The target was a DUF7344 domain-containing protein from Halobacteria.

Target sequence: MDGDQLSLDTVFDLLSHSRRRHALAVLGNYDEPMTLADLADEVAVRQHEASLDEISAEEVADIYFRLYHKDVPKLTAADVVAYDQERDLVAADDNLDQCLEHFPARDE

Starting binder sequence: PREDFYEFLVELYRRVKGRAGGEEGEEVKEIFEELFEELRGAKSSRDVREVMRKLFSRQRIIFPIYLEEDD

Here is the predicted structure of the unmutated complex.
Amino acid sequence: MDGDQLSLDTVFDLLSHSRRRHALAVLGNYDEPMTLADLADEVAVRQHEASLDEISAEEVADIYFRLYHKDVPKLTAADVVAYDQERDLVAADDNLDQCLEHFPARDE
Amino acid sequence: PREDFYEFLVELYRRVKGRAGGEEGEEVKEIFEELFEELRGAKSSRDVREVMRKLFSRQRIIFPIYLEEDD
Repeated sequence: MDGDQLSLDTVFDLLSHSRRRHALAVLGNYDEPMTLADLADEVAVRQHEASLDEISAEEVADIYFRLYHKDVPKLTAADVVAYDQERDLVAADDNLDQCLEHFPARDE
Repeated sequence: PREDFYEFLVELYRRVKGRAGGEEGEEVKEIFEELFEELRGAKSSRDVREVMRKLFSRQRIIFPIYLEEDD
């Protein structure tokens, strides 16, 4: 069972925010579920181009709750990620690769 | 630092307390009182991050009504 084909409008909406692009890139590199807390850390590092030590807890928490309230619901509705709220685990789902096809090619 | 995270928690609590009522509202209040107390005792950035992680572990209780309707 494939994920449903996403419309281009949906893909571009999902990719319209750098936070979501960073989140999808992180999930594309993992082959296991990760906590949303760990995803927020990784997104913060990429967004600020800084080590986690240099990023405030306020900023990480802001990213976490934006992921939780806004991005994860959008991404799960499109079958791009799966989220287990009880364990706080997020993982790639069937349509993640479809979104990644619109990212720039990886460096050699 | 601790002050920035404290202001974050204050704003977060303000937003969520108006959406929870009754027994759920009391539980949310108790959770935030615990977080505020722990933050008051925090002495390092690591301590603040531990309070942050505790907040995350309670998100299911804090936001039960959010699961009924998204904004």

All structures were computed rather than measured, so every effect on binding is a prediction.

Step 1 made the binder edits V48T and F56M, and the predicted effect was negative. Both lay in helix 3, where one added a hydroxyl and the other removed an aromatic ring. Neither design could be placed reliably on the target, so contacts offered no explanation. The starting design remained the running best.

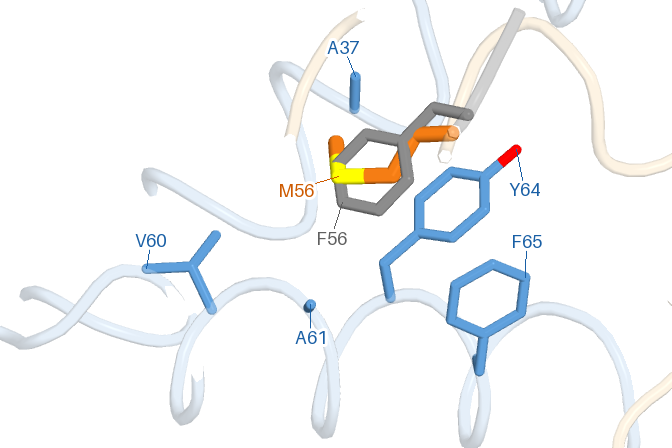
F56M is shown with the old side chain gray, the new one orange, and target residues including Ala61, Tyr64 and Phe65 blue. Only one of the repeated predictions is pictured each time, with dashes for its possible hydrogen bonds; only those that persist from model to model count as bonds in the text.

Step 2 tried L55D and F56Y, which were expected to reduce affinity. Both made helix 3 more polar, but the binding position was still uncertain and the cause could not be traced. Neither edit was kept.

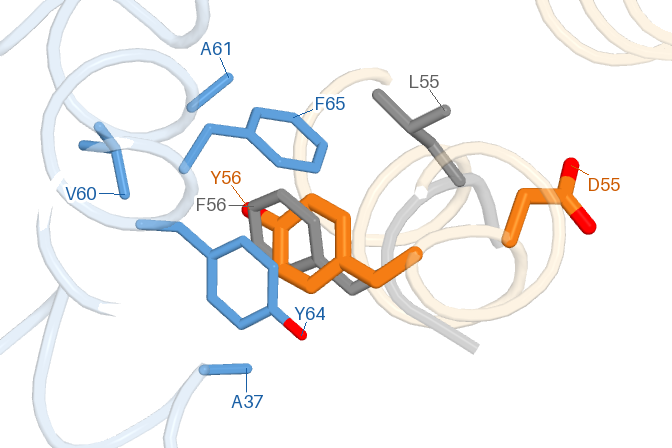
F56Y and L55D are shown with target Ala37, Val60, Ala61, Tyr64 and Phe65.

In step 3, with Q59K and F63A, the modelled interface improved greatly. The binder now had a defined position: in helix 3, Lys59 lay against target Tyr64 and Tyr68 and formed a salt bridge with target Asp88, while Ala63 met target Phe65 and Tyr68. Lysine can run its hydrocarbon stem along rings while pairing its charge, and alanine may have fitted where phenylalanine was too bulky. Their contributions were not separated, and both entered the running best.

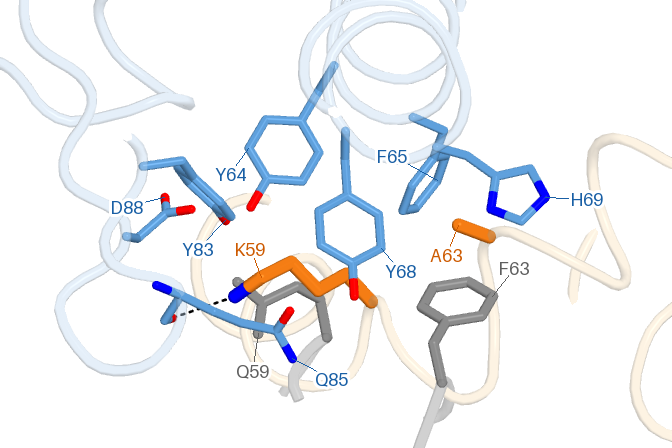
Q59K and F63A appear with target Tyr64, Phe65, Tyr68 and Asp88.

Step 4 introduced F8W and E33A, a pair expected to enhance affinity. In helix 1, Trp8 touched target Glu58 and Ala61 just as phenylalanine had, while position 33 in helix 2 had no lasting contact before or after. The larger ring perhaps covered that patch better, though the contacts did not settle this. Both edits were carried forward.

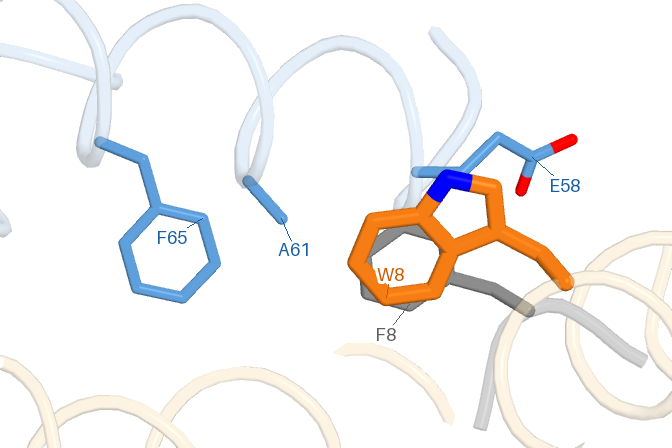
F8W is drawn with target Glu58, Ala61 and Phe65.

For step 5, S45A and R49E, the predicted effect was strongly negative. In helix 3, Ser45 had grazed target Asp53 and Arg49 had rested on target Leu52; neither replacement held a contact. Binder Phe5 also lost target Glu58, and binder Met52 lost target Val60 and Ala61. Glutamate was plausibly repelled by this acidic region, and the pair was dropped.

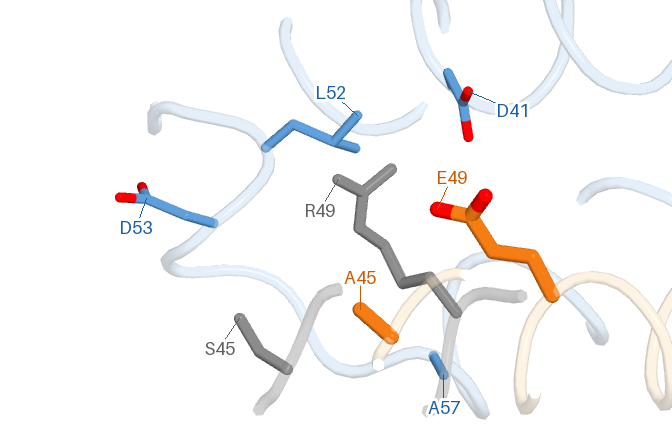
R49E and S45A are shown with target Asp41, Leu52, Asp53 and Ala57.

Step 6 combined M52Q and L67M, and the modelled interface deteriorated sharply. In helix 3, Met52 had covered target Ala57, Val60 and Ala61, whereas glutamine only hydrogen-bonded to the Ala57 backbone, probably a poor trade on a nonpolar patch. Binder Leu67 had touched target Arg66, His69 and Lys70, but methionine retained only His69. Either loss could have mattered, and the running best stood.

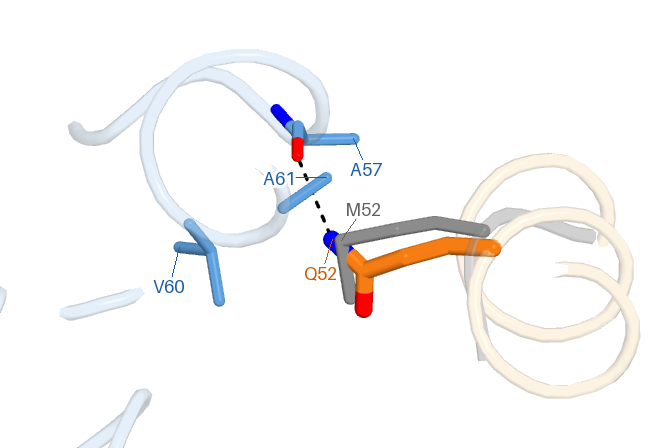
M52Q appears with target Ala57, Val60 and Ala61.

The edits of step 7, D4S, V10T and F56L, were expected to help. In helix 1, Asp4 had sat near the like charge of target Glu58, and serine replaced that likely repulsion with a hydrogen bond. Binder position 10 stayed out of contact. In helix 3, Leu56 kept the packing on target Ala61, Tyr64 and Phe65 but gave up Ala37. Charge relief was a plausible reason, although no edit was isolated. This became the running best.

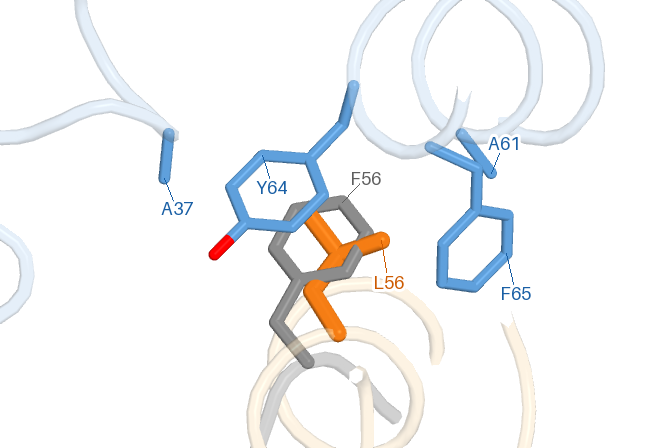
F56L is shown with target Ala37, Ala61, Tyr64 and Phe65.

Step 8, F5L with K59T, was expected to reduce affinity greatly. Binder Phe5 had lain against target Ala57 and Glu58, and binder Lys59 had linked target Tyr64, Tyr68 and Asp88; the variant had no dependable placement at all. Short, neutral threonine could not supply the salt bridge, though losing the helix 1 ring may also have contributed. Both edits were discarded.

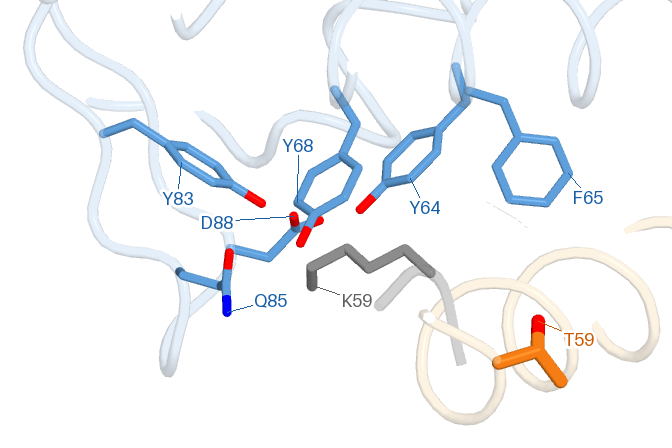
K59T, with the variant laid onto the earlier design's pose, appears with target Tyr64, Tyr68 and Asp88.

Step 9 made R49A and R60K, with a strongly negative predicted effect. Binder Arg49 had paired with target Asp41 and leaned on Leu52, while binder Arg60, also in helix 3, had touched target Gln85. After the edits, the binding position became uncertain. Alanine's lack of reach and charge was a likely cause, though not isolated, and both arginines stayed.

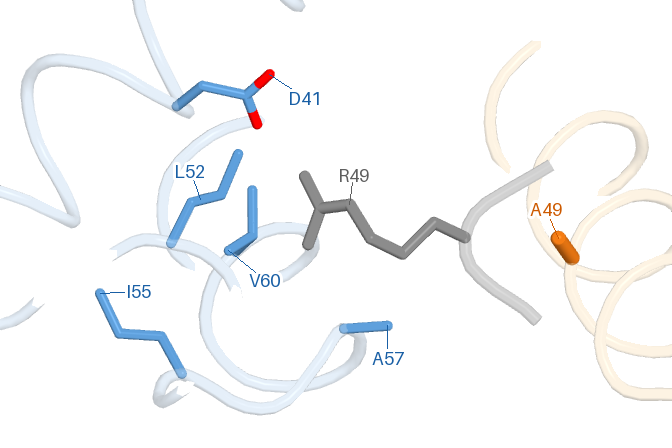
R49A is drawn with target Asp41, Leu52, Ile55, Ala57 and Val60.

In step 10, E23A, R58H and R60E had a roughly neutral predicted effect. Position 23 in helix 2 and position 58 in helix 3 made no persistent target contact in either form. Binder Glu60 still touched target Gln85 and added a hydrogen bond, suggesting that this neutral amide accepted a neighbour of either charge. The running best was unchanged.

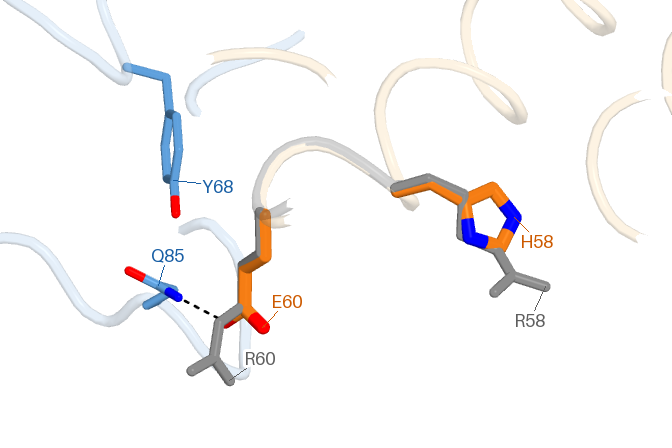
R60E and R58H are shown with target Tyr68 and Gln85.

Step 11 tested I62M and E69S, leaving predicted affinity about the same. In helix 3, Met62 met target Phe65 as isoleucine had, and Ser69 gained hydrogen bonds with target Arg66 and, through backbone, Lys70. Binder Lys59 also gained contacts, but losses elsewhere, including the salt bridge from binder Arg53 to target Asp38, may have offset these. Neither edit was retained.

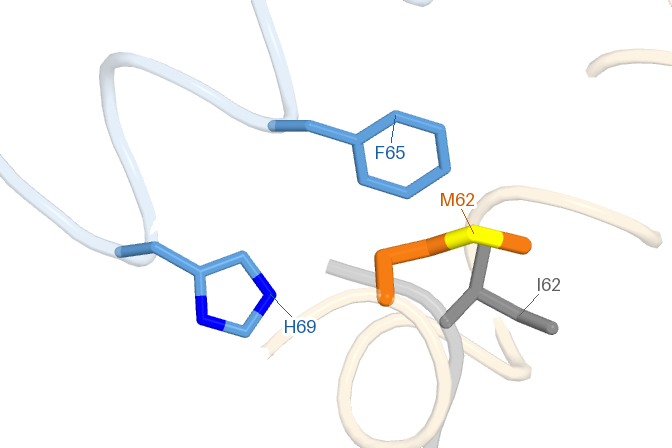
I62M appears with target Phe65 and His69.

With F5V and W8F in step 12, the modelled interface deteriorated markedly. Binder Val5 only brushed target Ala57 and Glu58, binder Phe8 lost target Ala61, and binder Met52 shifted from target Val60 and Ala61 toward Glu58. Shrinking both helix 1 side chains apparently disturbed the neighbouring packing. Since Phe8 had reached Ala61 before step 4, valine was the stronger suspect. The pair was rejected.

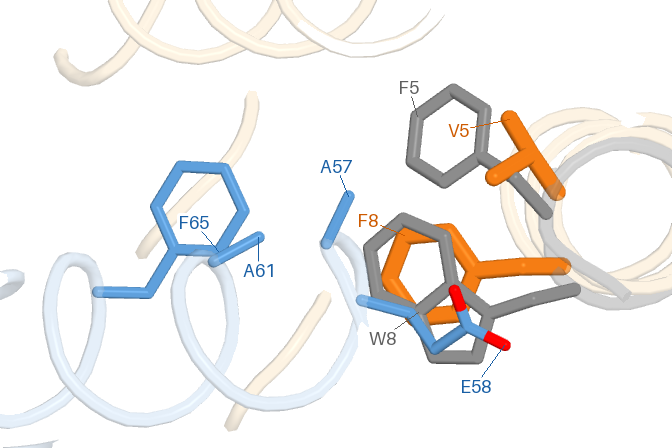
W8F and F5V are drawn with target Ala57, Glu58, Ala61 and Phe65.

Step 13 paired Y13E with E69S and was expected neither to help nor to hurt. Neither position 13 in helix 1 nor binder position 69 held a target contact before or after, so the serine's hydrogen bonds from step 11 did not recur. The running best stayed.

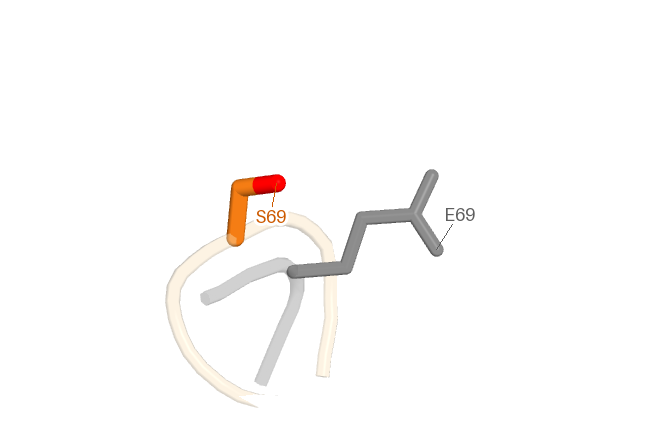
E69S is shown with no target residue close enough to draw.

Step 14 brought R60E and I62M together, and the predicted effect was about neutral. Binder Glu60 hydrogen-bonded to target Tyr68 and Gln85, where arginine had simply touched Gln85, and binder Met62 kept the contact with target Phe65. Binder Lys59 gained contacts while binder Arg49, Arg53 and Ala63 lost packing, seemingly an even exchange. The edits were not carried forward.

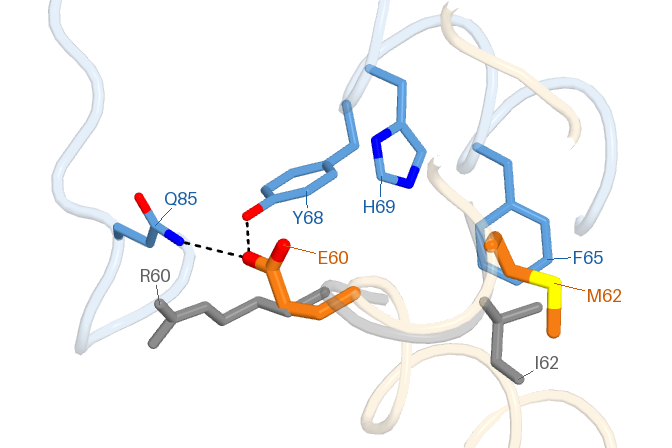
R60E and I62M appear with target Phe65, Tyr68, His69 and Gln85.

In step 15, F5Y and L67I were expected to hurt severely. Binder Phe5 had rested on target Ala57 and Glu58, and binder Leu67 on target Arg66, His69 and Lys70, but the variant could not be positioned with confidence. An added hydroxyl or a branch nearer the helical backbone may have spoiled a close fit, though no contacts could show which. Both were dropped.

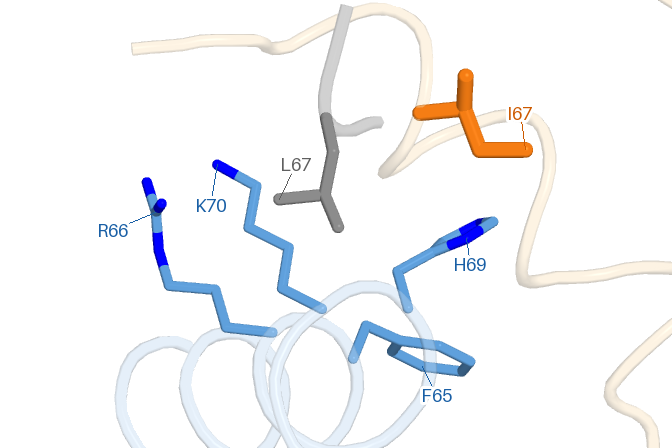
L67I is shown with target Phe65, Arg66, His69 and Lys70.

Step 16 introduced K59R and Y66Q, and the modelled interface deteriorated greatly. Binder Arg59 touched target Gln85 instead of Tyr64, Tyr68 and Asp88. In helix 3, Tyr66 had hydrogen-bonded to target Asp62 and packed against it and Phe65; glutamine held no contact. Binder Trp8 picked up those partners, while binder Leu55 and Ala63 left Phe65. The binder appeared to have shifted, suggesting that shape mattered alongside charge and polarity. The running best was kept.

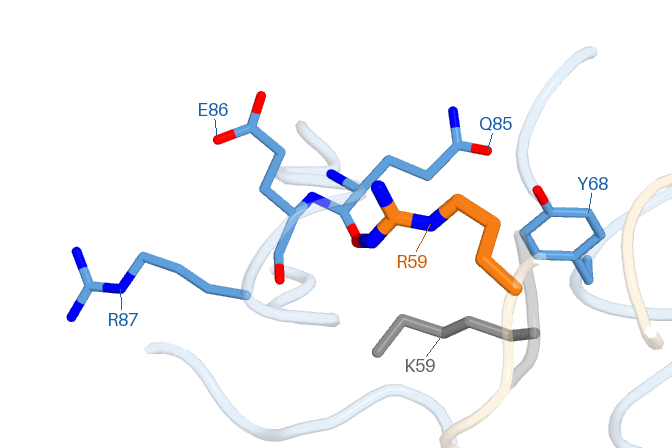
K59R, with the old binder laid onto the new pose, appears with target Tyr68, Gln85, Glu86 and Arg87.

Step 17 tried F5M and R49S, which were expected to reduce affinity substantially. They removed the ring lying on target Ala57 and Glu58 and the arginine engaging target Asp41 and Leu52, and no reliable binding position remained. Either loss could have been responsible, and neither edit was adopted.

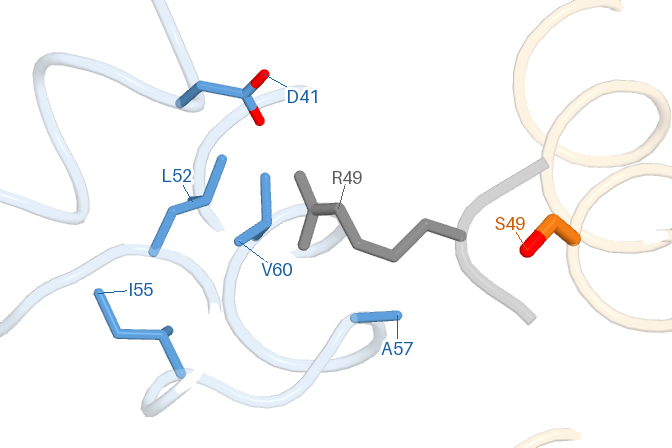
R49S is drawn with target Asp41, Leu52, Ile55, Ala57 and Val60.

The overall best was the design from step 7, carrying D4S, F8W, V10T, E33A, F56L, Q59K and F63A. Its modelled interface was greatly improved over the start.

Final binder sequence: PRESFYEWLTELYRRVKGRAGGEEGEEVKEIFAELFEELRGAKSSRDVREVMRKLLSRKRIIAPIYLEEDD

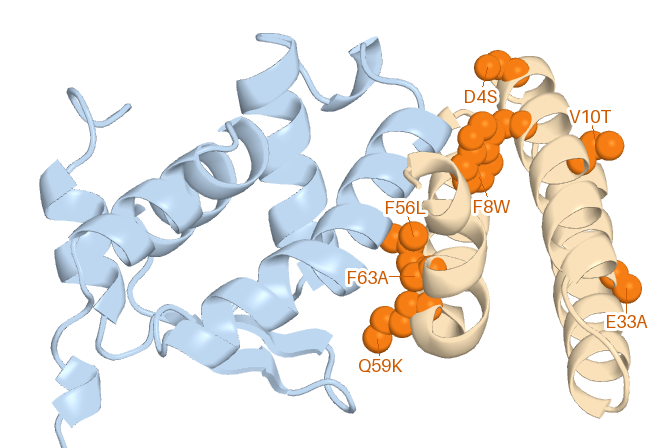
The final complex is shown with the target pale blue, the binder pale orange and the side chains that differ from the start as orange spheres.

The predictions favored a binder whose helix 3 laid nonpolar side chains along the target: Met52 on target Ala57, Val60 and Ala61, and Leu55, Leu56, Ile62 and a small Ala63 around target Phe65. Binder Tyr66 and Leu67 extended this face from target Asp62 to Lys70. Complementary charges flanked it, with binder Arg49 and Arg53 at the target's Asp38 and Asp41 patch, Lys59 at target Asp88, and Asp70 at target Arg66. In helix 1, they favored aromatic Phe5 and Trp8 and a neutral hydrogen-bonding Ser4 beside target Glu58.

Binder positions 60, 62 and 69 tolerated the edits tried, but extra hydrogen bonds at 60 and 69 brought no predicted gain. The predictions disfavored variants that replaced binder Phe5, Arg49, Met52, Lys59, Tyr66 or Leu67, even with similar residues. Those edits always came in pairs, so the case for keeping each residue remained an inference.